# A nanobody against sulfur reduction protein DsrE, swap by swap

Our target is sulfur reduction protein DsrE: MNVAYVFSTPNASYILEKMIVPQLEEGRHGATVVGMFFFVDNTYLLVKGNPTGERLAAVARKTGMLLMGCDQCCYQRAIADRLIEGIPIGCFPDLYKALSGAKLDQVITL

Our starting nanobody, numbered sequentially along its chain: EVQLLESGGGEVQPGGSLRLSCAASGFTDDIYSQSWYRQAPGKQREWVSHINSDGDTYYAESVKGRFTISRDNAKNTLYLQMSSLRAEDTAVYYCARVDGRYGAGLDVWGQGTLVTVKP

Every structure and outcome you will meet is a computed prediction; none is measured.

## CDR3 and CDR1

Introduce p.Gly103Asn and p.Ala104Tyr into the binder's CDR3, and what you get is no real shift in predicted binding. Gly103 makes a backbone hydrogen bond with target Gly64, whereas the asparagine finds no lasting partner. The new tyrosine rests on that same glycine, which alanine only grazes, but binder Tyr102 leaves target Val34. Gains and losses may cancel, and we keep the starting design as our running best.

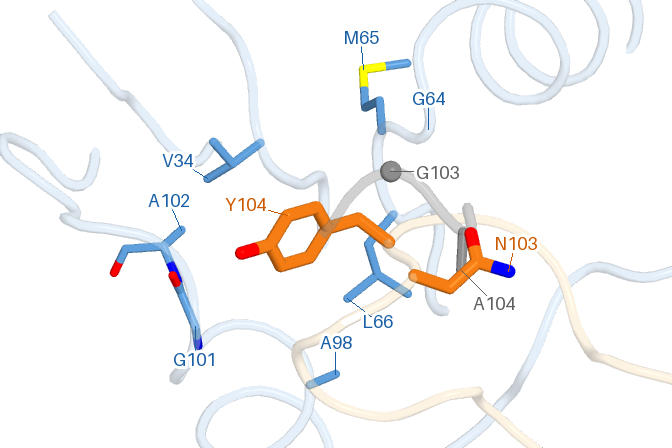
Here are p.Gly103Asn and p.Ala104Tyr near target Val34 and Gly64, with old side chains gray, new ones orange and target residues blue. These views use one predicted model apiece and draw its polar contacts as dashes; the description keeps to bonds found in a majority of the models.

Judged against the running best, the p.Gly100Leu variant's modelled hold on the target is far looser. Leucine does settle against target Ala98, which glycine hardly reaches. Further along the loop, however, binder Leu106 loses target Ile87 and binder Asp107 loses target Pro88. Perhaps the loop needs glycine's flexibility to seat those residues.

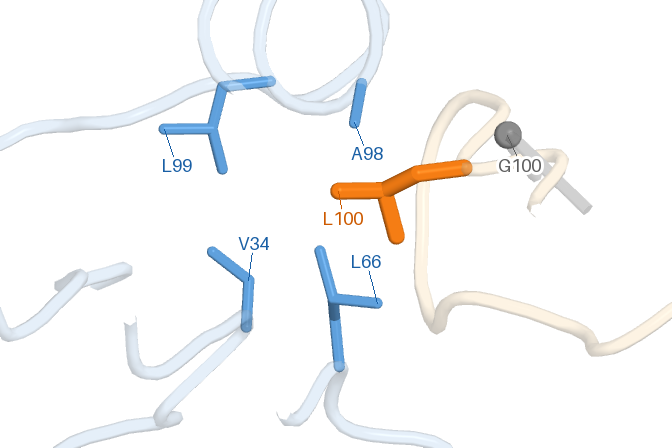
This is p.Gly100Leu among target Val34, Leu66 and Ala98.

Now p.Ser33Asp, in CDR1: probable impairment, and a large one. Serine hydrogen-bonds to the backbone of target Ile89 and lies against target Asp94. With aspartate, the binder cannot be placed reliably, so we have no new contacts to read. A reasonable inference is that a larger, negative side chain is unwelcome beside another carboxylate.

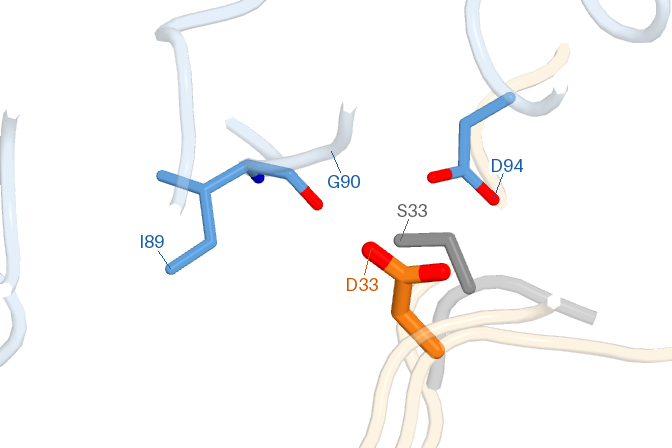
The swap p.Ser33Asp appears with target Ile89, Gly90 and Asp94.

## The flanks of CDR2

If p.His50Val and p.Tyr58Leu are made together, binding is predicted to be much poorer. His50 hydrogen-bonds to target Asp71 and touches Ile89; Tyr58 hydrogen-bonds to target Gln72 and covers Asp71 and Tyr75 on the same helix. The variant has no trustworthy binding position. Neither replacement can make those side-chain bonds, which may be the trouble, but we cannot divide the blame.

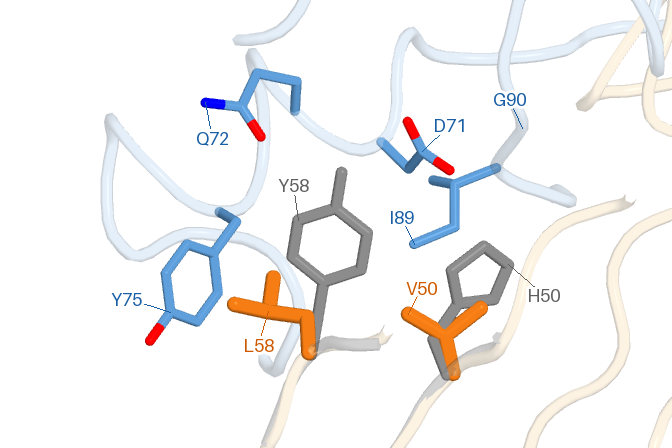
The p.His50Val and p.Tyr58Leu variant is laid onto the earlier pose, beside target Asp71, Gln72 and Tyr75.

## The middle of CDR3

Introduce p.Tyr102Val and you get essentially no shift in computed binding. Tyrosine lies against target Val34 and Ala102, while valine keeps the alanine and picks up target Gly101 instead. One modest nonpolar contact seems about as useful as another here. With nothing gained, the tyrosine stays.

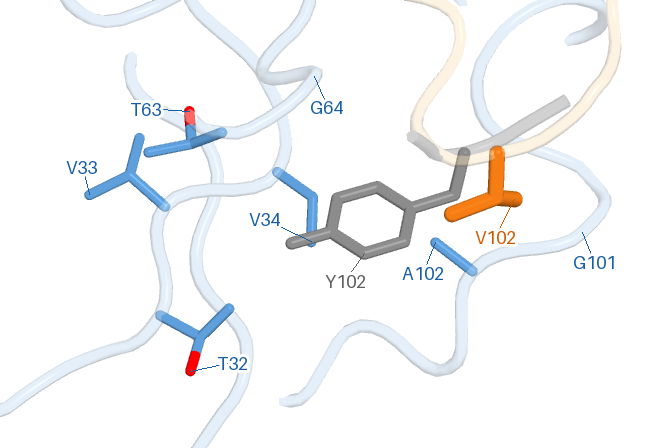
Here is p.Tyr102Val with target Val34, Gly101 and Ala102.

Set against the running best, the p.Gly105Asp variant has a looser predicted hold. Glycine's backbone hydrogen bond with target Gly64 disappears, and aspartate makes no consistent contact in return. Binder Leu106 also loses target Ile87, while binder Asp107 loses both its backbone bond to target Gly86 and its contact with Pro88. An unpartnered charge may be unsettling this whole stretch.

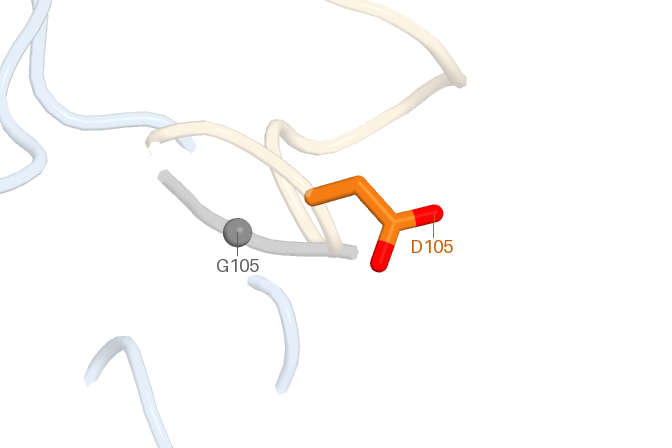
For p.Gly105Asp, the old binder is laid onto the new pose, with no target residue near enough to draw.

Next, p.Tyr102Pro with p.Gly105Leu: probable impairment. Proline keeps none of the tyrosine's packing against target Val34 and Ala102. Leucine gives up the backbone bond to target Gly64 and merely brushes Ala60 and Met65. Both positions surrender something, so either swap could be responsible.

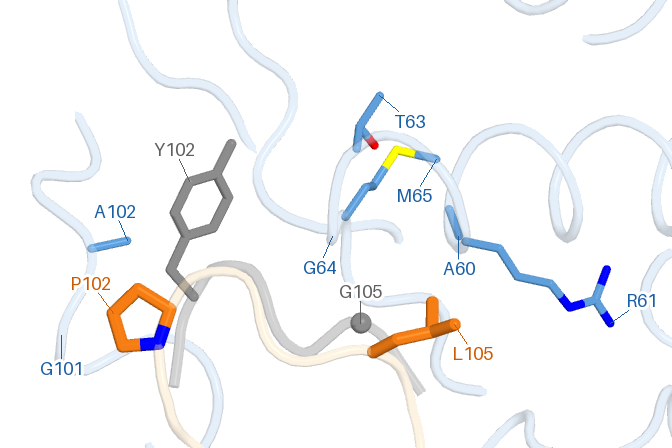
We see p.Tyr102Pro and p.Gly105Leu with target Ala60, Gly64, Met65 and Ala102.

If p.Gly105Trp is made, binding is expected to be comparable. The bond to target Gly64 goes again, but the broad ring spreads over target Ala60, Arg61, Gly86 and Ile87. Binder Leu106 moves from target Ile87 to Pro88, and binder Asp107 loses its backbone bond to target Gly86 and its packing against Pro88. The new surface apparently just repays the disruption, and we keep glycine.

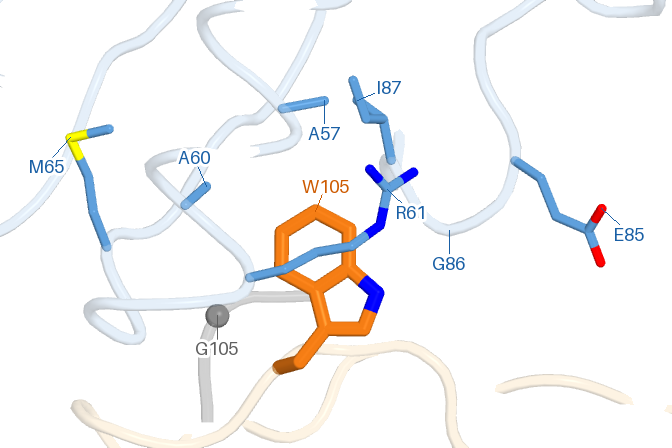
This is p.Gly105Trp beside target Ala60, Arg61, Gly86 and Ile87.

## CDR2 and the loops on either side

Introduce p.Asn52Ile and p.Ser53Gly, and what you get is a steep decline in predicted binding. In the running best, Asn52 hydrogen-bonds to target Asp71 and rests on Cys91, while Ser53 bonds to target Asp94 through both backbone and side chain. The variant's placement is too uncertain to interpret. Removing polar partners from two aspartates at once is a plausible cause.

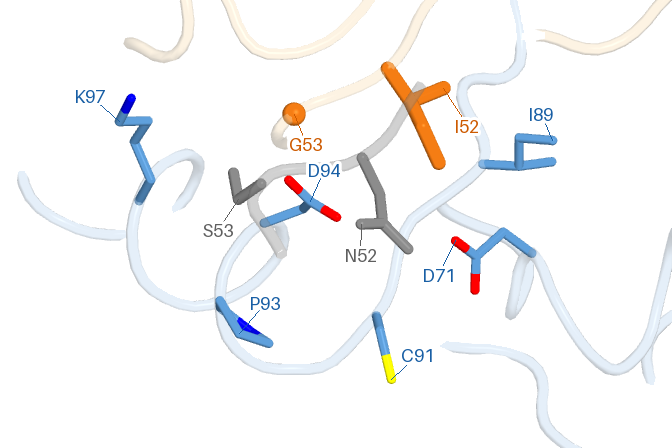
The swaps p.Asn52Ile and p.Ser53Gly appear near target Asp71, Cys91 and Asp94.

Judged against the running best, a variant with p.Asn52Phe and p.Asp107Asn has a far looser computed hold. No dependable arrangement emerges. Phenylalanine cannot reproduce the asparagine's hydrogen bond to target Asp71. In CDR3, Asp107 bonds to target Gly86 through its backbone, which asparagine could in principle preserve. That makes us suspect position 52, though this step does not isolate it.

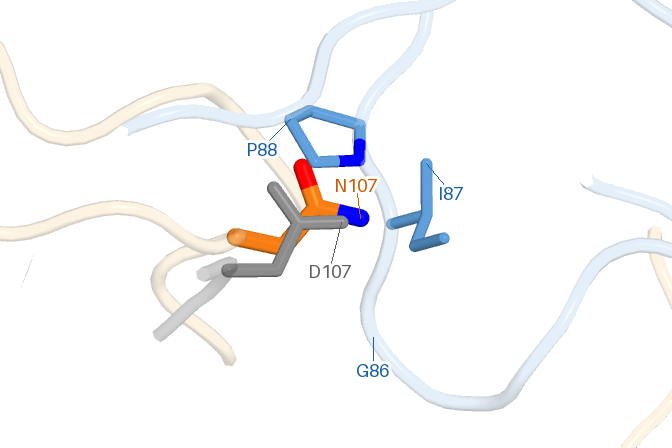
This view shows p.Asp107Asn with target Gly86, Ile87 and Pro88.

Take p.Ser33Asp with p.Ser53Lys: probable impairment, and severe. Both serines contact target Asp94, and with them replaced the model cannot settle on how the binder sits. You might expect lysine to pair with that acid, but it does not rescue a design carrying Asp33, which is already damaging alone.

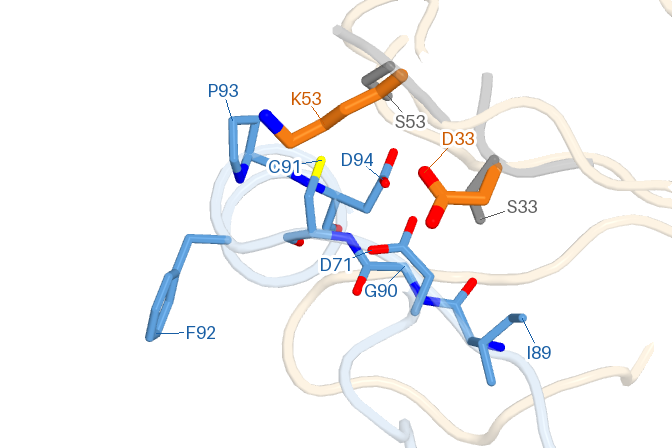
The p.Ser33Asp and p.Ser53Lys variant is laid onto the earlier pose, near target Ile89, Cys91 and Asp94.

## The base of CDR3

If p.Asp107Leu is made, binding is predicted to be better. Both residues make the backbone bond to target Gly86, and both lie against Gly86 and Pro88, so the contacts alone do not explain the gain. Chemistry offers a suggestion: covering a proline ring with leucine avoids the cost of drawing a charge out of water. We carry this swap forward in the new running best.

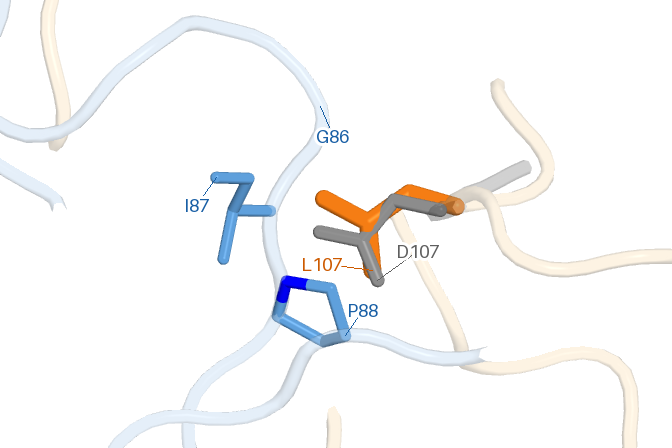
Here is p.Asp107Leu against target Gly86, Ile87 and Pro88.

## CDR1 and CDR2 at the target's aspartates

Introduce p.Ser33Trp and you get a sharp decline in modelled binding. Tryptophan still bonds to the backbone of target Ile89 and touches Asp94, and it reaches target Met68 and Ala98 too. However, the backbone bond that Ser33 makes to target Asp94 in this running best is gone, and binder Asp30 stops packing against target Lys97. Despite the added contacts, the site seems to prefer something small.

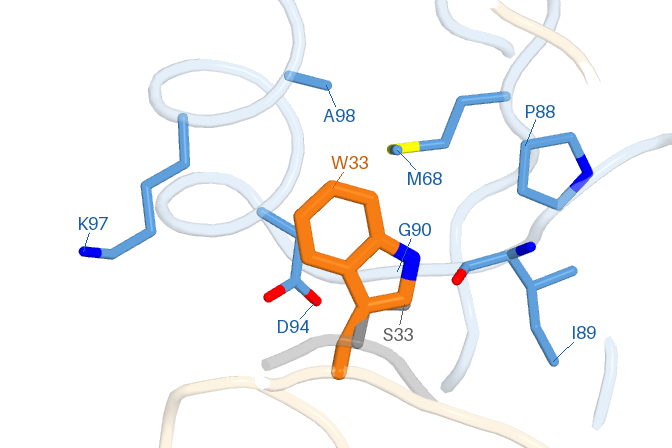
This is p.Ser33Trp among target Met68, Ile89, Asp94 and Ala98.

Compared with the running best, the p.Asn52Ser variant's predicted hold is looser. Asparagine bonds to target Asp71 and touches Cys91; serine only skims the aspartate. CDR1 contacts shift as well: among other changes, binder Ile31 leaves target Lys97 and Ala98, and binder Ser33 trades its bond to target Ile89 for one to Asp94. Being polar is apparently insufficient at position 52 without asparagine's reach.

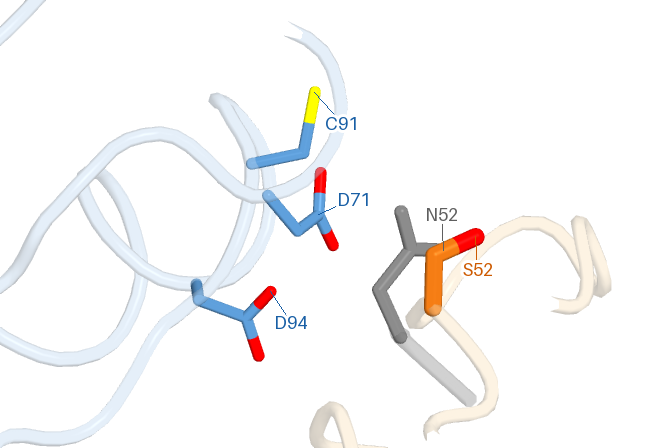
We see p.Asn52Ser with target Asp71, Cys91 and Asp94.

Now p.Asp30Asn with p.Asn52Leu: probable impairment, by a wide margin. Asp30 lies against target Lys97 and bonds to it through its own backbone, while Asn52 holds target Asp71. The variant yields no credible geometry. Leucine is close to asparagine in size but lacks its amide, which fits the other results at 52, although losing a negative charge near the lysine may also matter.

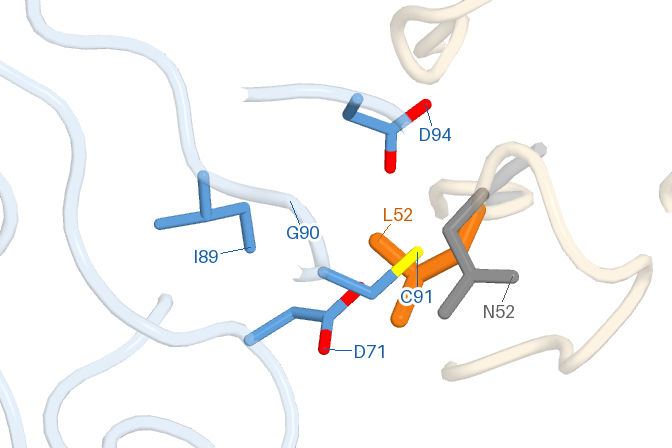
With the variant laid onto the earlier pose, p.Asn52Leu appears beside target Asp71, Cys91 and Asp94.

## Around target Pro88 and Tyr75

If p.Val98Ile is made in CDR3, expected binding is about the same. Isoleucine keeps valine's contact with target Pro88 and adds target Ala98. Meanwhile binder Tyr32 engages target Lys97, but binder Asp30 and Ile31 each give up some packing. It looks like an even exchange, and the running best stands.

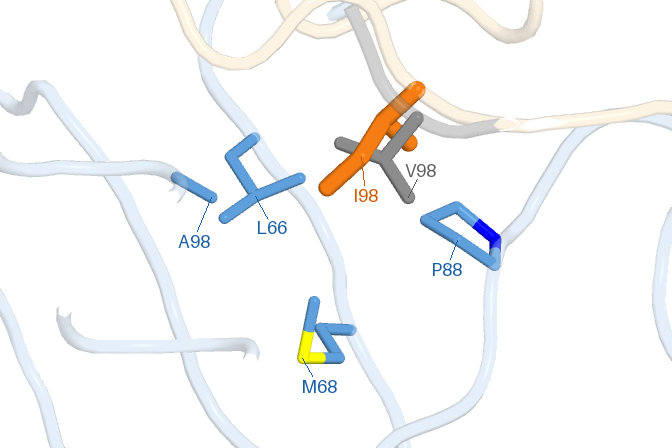
Here is p.Val98Ile with target Leu66, Met68, Pro88 and Ala98.

Introduce p.Tyr58Ser and what you get is a large decline in predicted binding. In the running best, this CDR2 tyrosine hydrogen-bonds to target Asp71 and Gln72 and packs against both, plus Tyr75. Serine retains only the Tyr75 contact. Binder His50 also abandons target Asp71 for other partners, and binder Lys64 loses its bond to target Tyr75. The ring may therefore organize its neighbors as well as cover the helix.

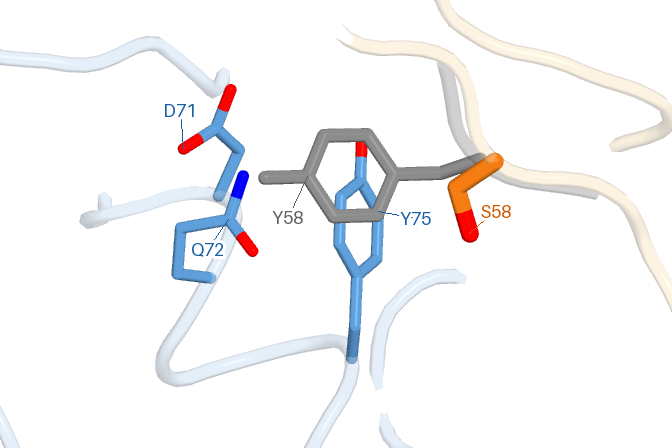
The swap p.Tyr58Ser faces target Asp71, Gln72 and Tyr75.

Judged against the running best, a variant with p.Val98Ile and p.Leu106Phe has a firmer predicted hold. Position 98 touches target Pro88 either way. Leu106, in this background, rests only on target Arg61, whereas phenylalanine spans target Ala57, Ala60, Arg61, Gly86 and Ile87, bridging a helix and a loop. Since isoleucine alone changes little, the ring is the likely source of the gain, though the two may cooperate. We carry both swaps forward.

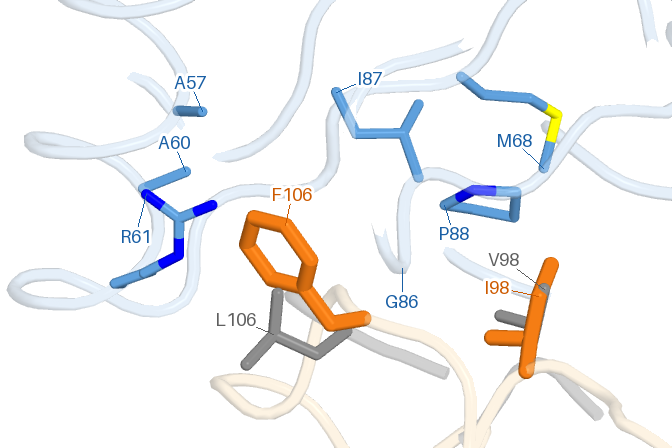
These are p.Val98Ile and p.Leu106Phe with target Ala57, Ala60, Arg61, Ile87 and Pro88.

## CDR1 and CDR2 near target Lys97 and Cys91

Consider p.Ile31Asp with p.Asp54Phe: probable impairment, and a heavy one. Isoleucine lies against target Lys97 and Ala98, while aspartate scarcely meets the lysine. Phenylalanine turns a glancing contact with target Cys91 into packing against Cys91 and Pro93, yet binder Ser33 loses its bond to target Ile89 and rearranges around Asp94. The CDR1 losses may outweigh the new packing, but neither swap is tested alone.

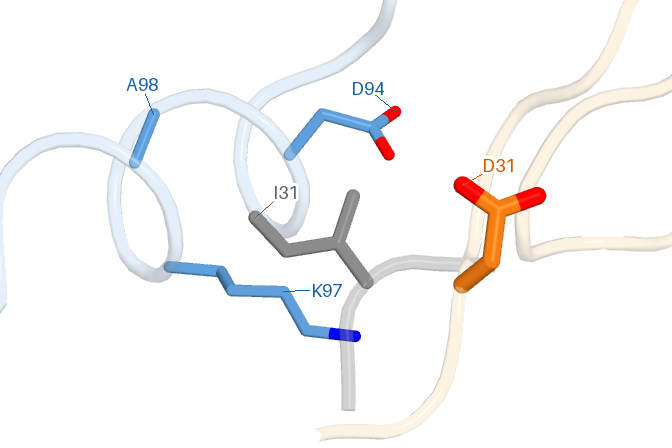
This view shows p.Ile31Asp near target Asp94, Lys97 and Ala98.

## The whole interface

Our best design overall carries p.Val98Ile, p.Leu106Phe and p.Asp107Leu. It is predicted to bind far better than the starting nanobody, and its interface is modelled with confidence.

Its sequence: EVQLLESGGGEVQPGGSLRLSCAASGFTDDIYSQSWYRQAPGKQREWVSHINSDGDTYYAESVKGRFTISRDNAKNTLYLQMSSLRAEDTAVYYCARIDGRYGAGFLVWGQGTLVTVKP

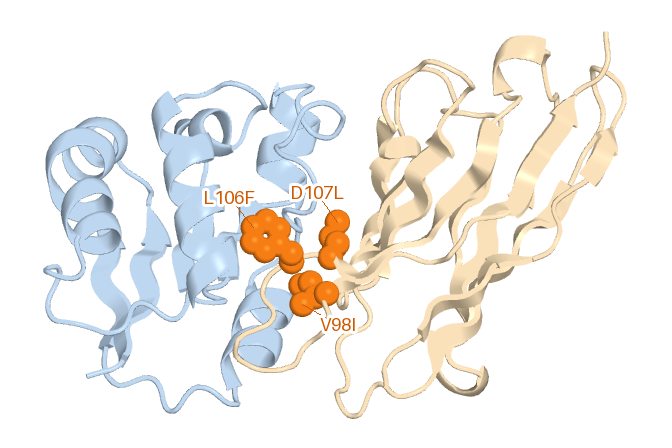
In the whole final complex, the target is pale blue, the binder pale orange, and side chains that differ from the start are orange spheres.

So what does DsrE want from a binder? Around target Asp71, Ile89 and Asp94, the predictions favor closely fitted polar side chains: a small serine at binder position 33, asparagine at 52 and tyrosine at 58. They also favor keeping binder Ile31, His50 and Ser53, though that evidence comes only from paired swaps.

At the base of CDR3, they favor nonpolar surface: phenylalanine at 106, between the target's Ala57 to Arg61 helix and its Gly86 loop, and leucine at 107 over target Pro88, with the backbone bond to Gly86 intact. Binder position 98 accepts valine or isoleucine, and 102 accepts tyrosine or valine.

The predictions argue against acid or bulk at binder position 33, shorter or nonpolar replacements at 52, and removing the ring at 58. They also favor leaving glycine at 100 and 105, where even the swaps that add packing cost contacts further along the loop.